Mutations in a minibinder against an Actinomycetes DUF3291 domain-containing protein

An exposed helical leucine, surrounded by binder phenylalanines, marked the binding site on the target, a DUF3291 domain-containing protein from Actinomycetes. The site also included the target's N-terminal strand and several arginines.

Target sequence: MLRSSWTAGQAHGHSGPVLVSVTDFTLDRLRDLPGVYGEARRLAAHWPELDGAYGMWLWTIPTARRCGAVAVWRDTAALHGFIAWPPHVAVMRAYKGRGTLASATWQADGFDPRATWSRAQAALRTKPPEGRSRGNGVAGAGHGH

Starting binder sequence: NYFFEKFKKAKSPKEFDQTFIAMMKEYRKKNGGSDDDEDDDLEIVDDDEDSLEYFLEYKAKLQ

Structure prediction before any mutation:
Amino acid sequence: MLRSSWTAGQAHGHSGPVLVSVTDFTLDRLRDLPGVYGEARRLAAHWPELDGAYGMWLWTIPTARRCGAVAVWRDTAALHGFIAWPPHVAVMRAYKGRGTLASATWQADGFDPRATWSRAQAALRTKPPEGRSRGNGVAGAGHGH
Amino acid sequence: NYFFEKFKKAKSPKEFDQTFIAMMKEYRKKNGGSDDDEDDDLEIVDDDEDSLEYFLEYKAKLQ
Repeated sequence: MLRSSWTAGQAHGHSGPVLVSVTDFTLDRLRDLPGVYGEARRLAAHWPELDGAYGMWLWTIPTARRCGAVAVWRDTAALHGFIAWPPHVAVMRAYKGRGTLASATWQADGFDPRATWSRAQAALRTKPPEGRSRGNGVAGAGHGH
Repeated sequence: NYFFEKFKKAKSPKEFDQTFIAMMKEYRKKNGGSDDDEDDDLEIVDDDEDSLEYFLEYKAKLQ
């Protein structure tokens, strides 16, 4: 499993509750993984200007054709603003039909890097990728938002 | 295709991940990203049973 450096966002250093989002995109073809990851890096370059973005890591599991983000937001409105952000919509449209996207969100009392990453990894392990599953669709603690 | 041939020849999950890191460095150079030696590169953070299972499944599909 590969992880990027932390990318601090516009809201970095805000105290109080945060919203964590985990995205997990499983590509049908390995050939599409460099492009998807590269587009994600281009979007991340705008994090210092993205309203309510606390920070993020990008990650990938190349052997599983999986990539995604663990992103931290000041609130739900910030996450929704990113989802609707035209450059992000353009990337999602470009890769529509080339894989399967899943996501999880949860609230935390503040940003703790170690706790956030540990919980994100646990969520990624319980998500069944195409053609590989431990057969356990247990509803996790990340289910609630 | 050079990196994709290297993927086929990878002997471990770690070698697969290292090949991907090298490929992304070349991809960034071609796309005008930061191509000075900055430290925002991918690093291996988890080398567990799941990585081995994914690697073995990938190798099985090549046959």

The 63-residue binder placed its first two helices against the target surface around L30 and P34, and its third beside target T63. An acidic loop led into a short binder strand that paired with the target's N-terminus. Every structure and every verdict on binding came from computation, not measurement. Each mutant was compared with the parent sequence, the best binder up to that point.

Mutant 1. With V to I at position 45, predicted engagement with the target was preserved. Both strand residues formed a backbone hydrogen bond with target M1 and lay against R3, although isoleucine lost the packing against M1. The retained strand pairing probably mattered more. The parent sequence was kept.

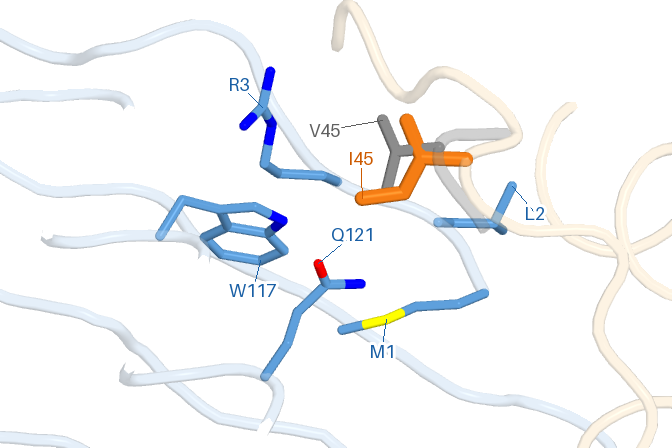
V to I at position 45 near target M1, L2 and R3, with the old side chain gray, the new one orange and target residues blue. Here and below, any dashes link polar atoms that lie close in one sampled model; the text counts only contacts that most of the models share.

Mutant 2. E to Q at position 57 was predicted to come out level with the parent sequence. Neither side chain made a lasting target contact from the third helix, which may explain why the charge was dispensable. The mutation was not retained.

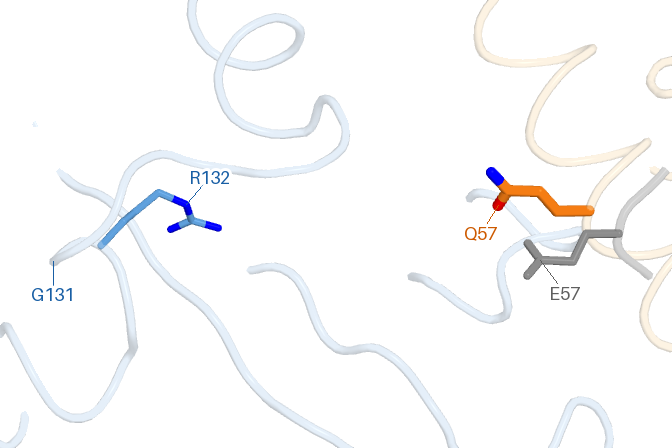
E to Q at position 57, with target G131 and R132.

Mutant 3. Y to I at position 58 was a probable improvement in predicted binding. Tyrosine had only grazed target L30 and T63, whereas isoleucine settled against both and against R65. The compact, branched side chain seemed to fit the third helix better to this surface, despite a lost salt bridge between binder D50 and target R125. This mutant became the parent sequence.

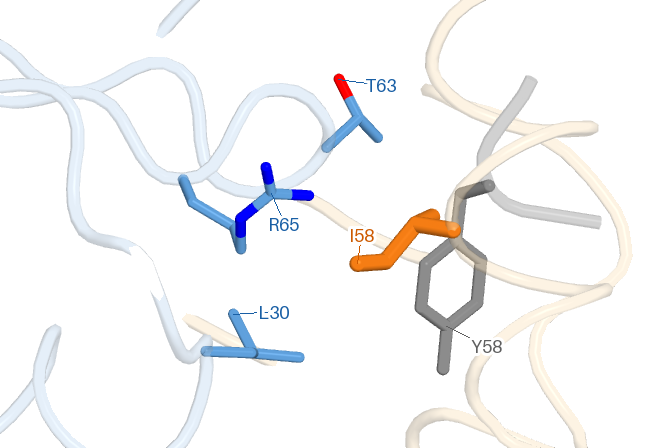
Y to I at position 58, with target L30, T63 and R65.

Mutant 4. With G to L at position 33 and D to G at position 40, predicted engagement was severely impaired. In the binder loop, L33 gained contact with target R42, while G40 gave up the aspartate's packing and salt bridge with target R41. The third helix also lost contacts. Either mutation could have been responsible, and both were discarded.

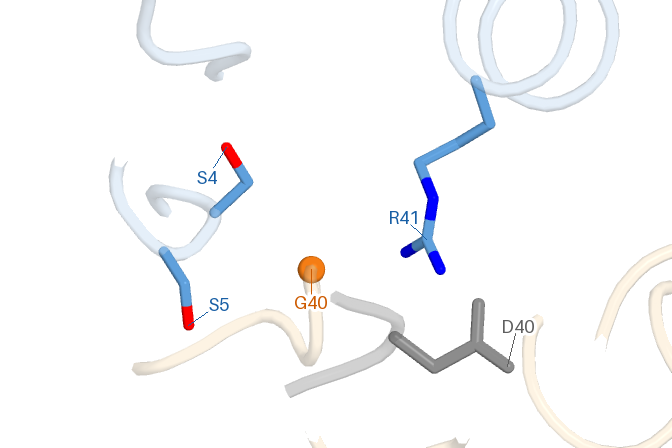
D to G at position 40, with target S4, S5 and R41.

Mutant 5. F to M at position 4 with E to P at position 49 was computed to be about even with the parent sequence. In the first helix, methionine kept contact with target L30 but not R31, and the loop proline only brushed target R125. Binder I58 also parted from target L30, without evident net cost. Neither mutation was kept.

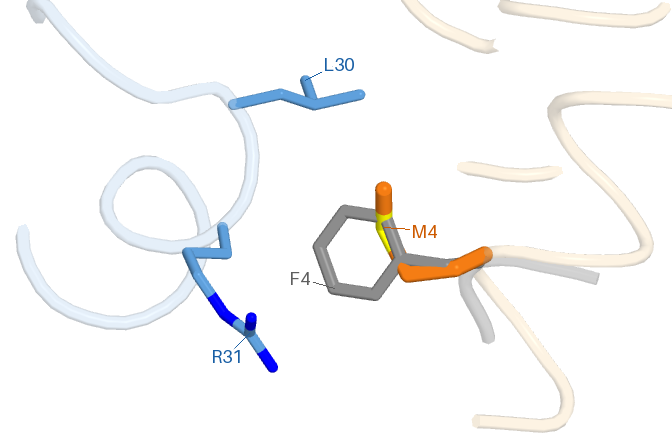
F to M at position 4, with target L30 and R31.

Mutant 6. I to M at position 44 was probably neutral for modelled binding. Both side chains rested against target L2, suggesting that this strand position accepted more than one hydrophobic shape. Isoleucine stayed.

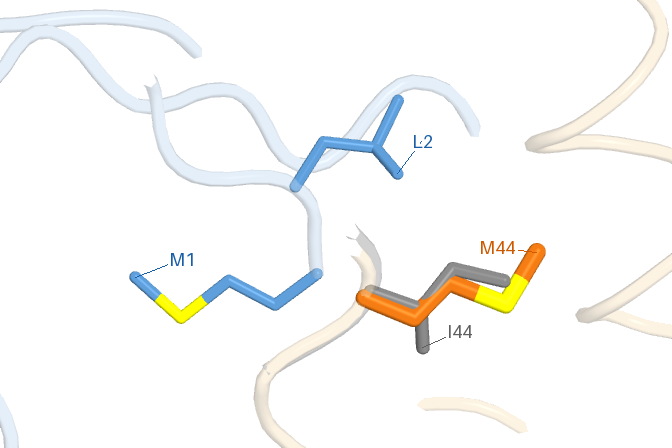
I to M at position 44, with target M1 and L2.

Mutant 7. When the binder took on F to I at position 7, its expected engagement fell sharply. Phenylalanine had pressed against target L30 from the first helix, but isoleucine scarcely reached it, and binder I58 lost that contact too. The shorter side chain presumably left the leucine poorly covered. The mutant was dropped.

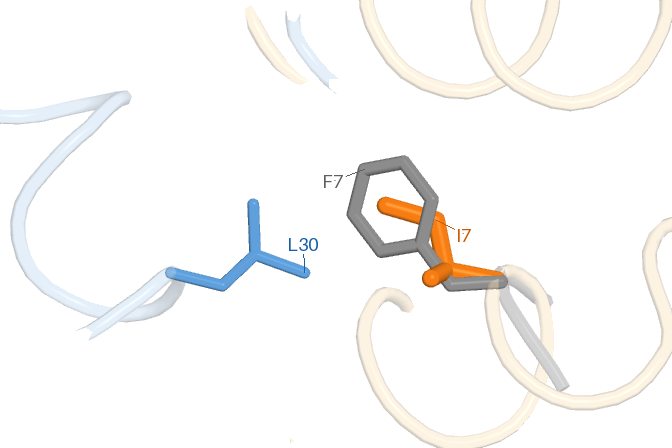
F to I at position 7, with target L30.

Mutant 8. D to W at position 17 with M to H at position 24 was predicted to finish far behind the parent sequence. In the second helix, D17 had hydrogen-bonded to the target M1 backbone and touched L2, while M24 had covered target P34 and Y37. The mutant could not be placed reliably on the target, so its contacts and the share of each mutation remained unknown. Both were rejected.

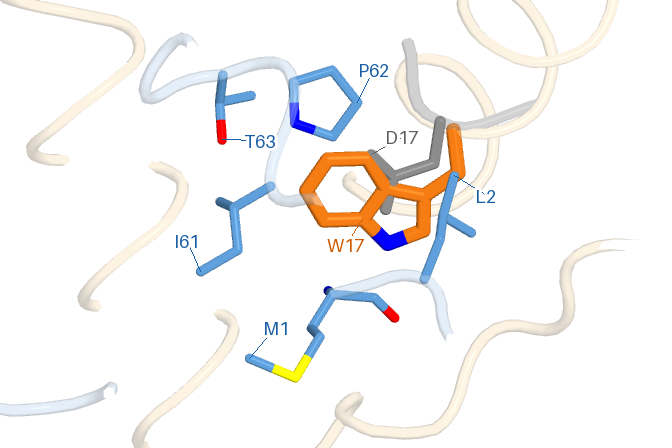
D to W at position 17, with target M1, L2, I61, P62 and T63.

Mutant 9. N to G at position 1 with I to L at position 58 was a probable impairment of predicted binding. The binder's first residue remained marginal to target R31, while L58 kept target T63 but lost L30 and R65. Leucine's different branching may have fitted less well, although that mutation was not tested alone. The parent sequence stood.

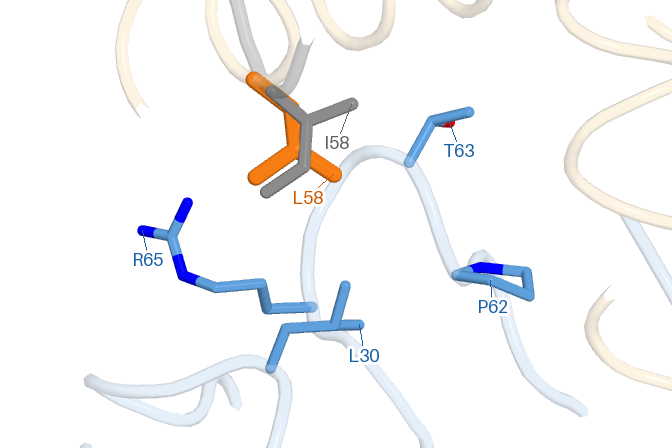
I to L at position 58, with target L30, P62, T63 and R65.

Mutant 10. With D to K at position 41, modelled engagement was essentially unchanged. The loop aspartate had skimmed target R3, S4 and S5, whereas lysine formed a backbone hydrogen bond with S5. Binder Y27 lost contact with target G35, possibly offsetting that gain. The parent sequence was kept.

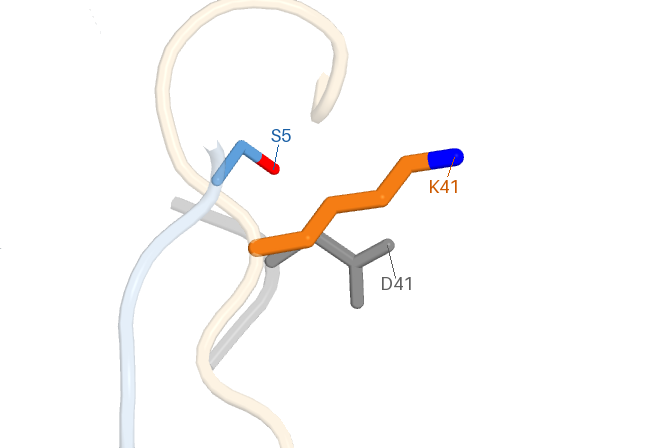
D to K at position 41, with target S5.

Mutant 11. G to L at position 33, alone, was predicted to fall far behind the parent sequence. Leucine again met target R42 where glycine had made no stable contact, but binder Y54 left target T63 and A64, and binder D46 lost a hydrogen bond to target Q121. Glycine may have allowed a loop conformation that seated the rest of the binder. It was retained.

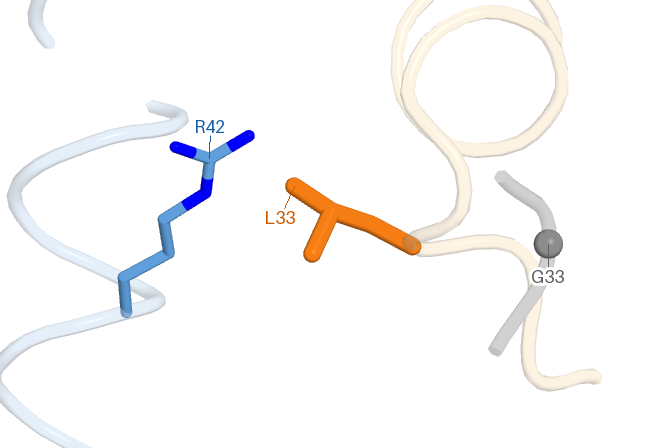
G to L at position 33, with target R42 and the old binder superimposed on the new pose.

Mutant 12. M to W at position 23 with D to K at position 41 was a probable gain in computed binding. From the second helix, methionine had contacted only target P34, whereas the broad tryptophan ring spanned L30, R31 and P34. Binder K41 again bonded to the target S5 backbone, while binder D46 lost its bond to target Q121. Because lysine alone had been neutral, tryptophan was the likelier source of the gain, perhaps with its help. Both mutations entered the parent sequence.

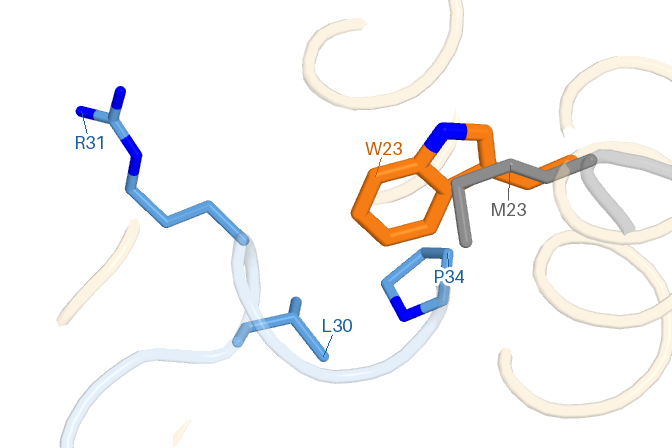
M to W at position 23, with target L30, R31 and P34.

Mutant 13. With E to P at position 38 and D to A at position 39, expected engagement was preserved. These loop residues kept their hydrogen bonds to target S5 and R41, respectively, probably because the bonds used the binder backbone. Binder D46 regained its bond to target Q121, without net benefit. The pair was not adopted.

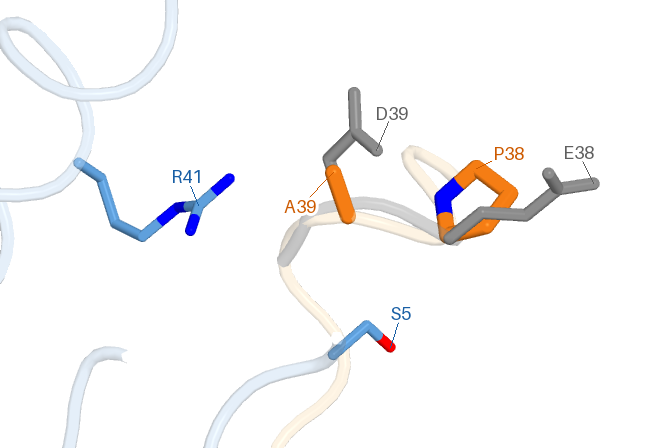
E to P at position 38 and D to A at position 39, with target S5 and R41.

Mutant 14. D to A at position 39, alone, was predicted to match the parent sequence. The backbone hydrogen bond to target R41 survived, suggesting that this carboxylate contributed little despite the nearby arginine. The parent sequence was unchanged.

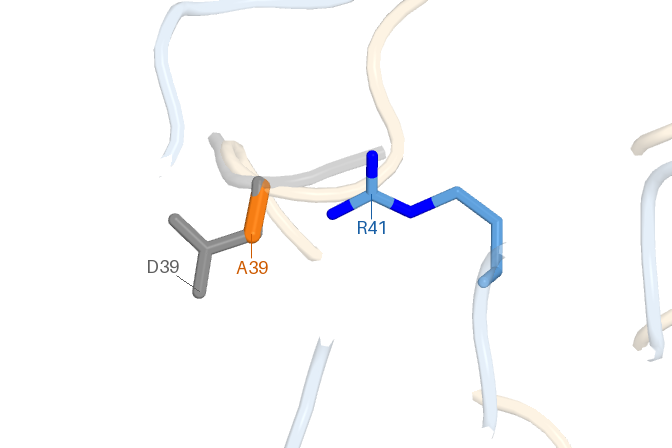
D to A at position 39, with target R41.

Mutant 15. V to L at position 45 with F to Y at position 55 was a large setback for predicted binding. Leucine kept the strand contacts and added target W117, while tyrosine still met target T63 from the third helix. Binder E38 and L42 gained contacts, but L42 left target R3, binder D40 lost its salt bridge to target R41, and binder K41 lost its bond to target S5. This rearrangement may have outweighed the gains, though it could not be assigned to either mutation. Both were discarded.

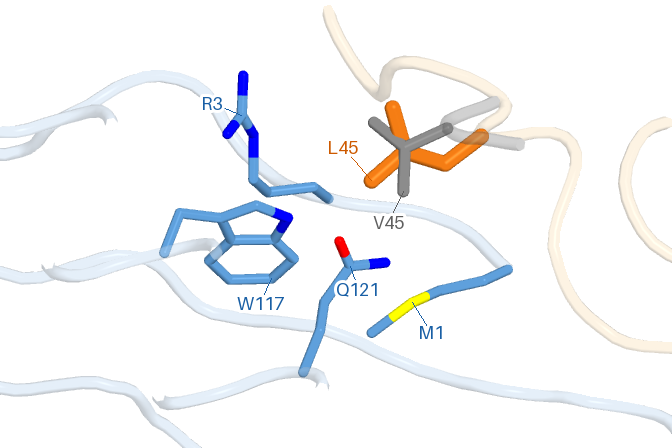
V to L at position 45, with target M1, R3, W117 and Q121.

Mutant 16. With D to G at position 40 alone, predicted engagement was greatly weakened. The aspartate's packing and salt bridge with target R41 disappeared, and binder Y54 lost its contacts with target T63 and R66. The charge pair had probably anchored the loop, which glycine may also have loosened. Aspartate was kept. Each mutation in mutant 4 was therefore unfavorable by itself.

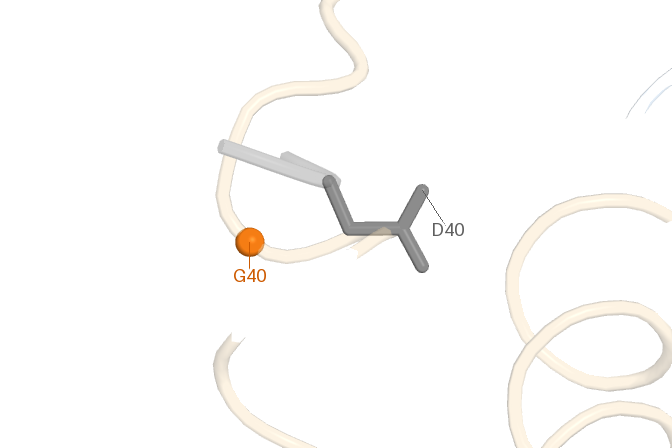
D to G at position 40, with the old binder superimposed on the new pose and no target residue near enough to draw.

The best design was mutant 12, whose predicted binding far exceeded that of the starting binder. It carried M to W at position 23, D to K at position 41 and Y to I at position 58.

Final binder sequence: NYFFEKFKKAKSPKEFDQTFIAWMKEYRKKNGGSDDDEDDKLEIVDDDEDSLEYFLEIKAKLQ

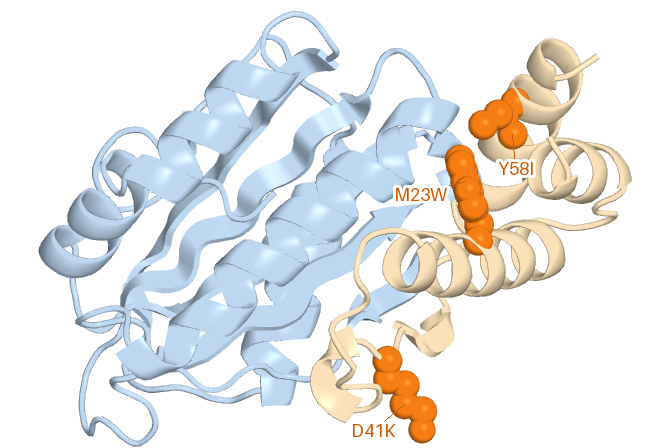
The final complex, with the target pale blue, the binder pale orange and side chains differing from the start as orange spheres.

Overall, the predictions favored broad hydrophobic cover of target L30 and P34, with aromatic side chains at binder positions 7 and 23 alongside the unvaried F16 and F20. Beside target T63, they preferred isoleucine at position 58 to tyrosine, and possibly to leucine, although only its T63 contact persisted in the final model. In the loop, they favored glycine at position 33 and aspartate at position 40, facing target R41. Backbone hydrogen bonds joined the binder loop and strand to the target's N-terminus, and positions 38, 39, 41, 44 and 45 each tolerated some substitution. The predictions argued against shrinking binder F7, putting bulk at G33 or removing the D40 side chain, and against the paired mutations tried at positions 17 and 24 or 45 and 55.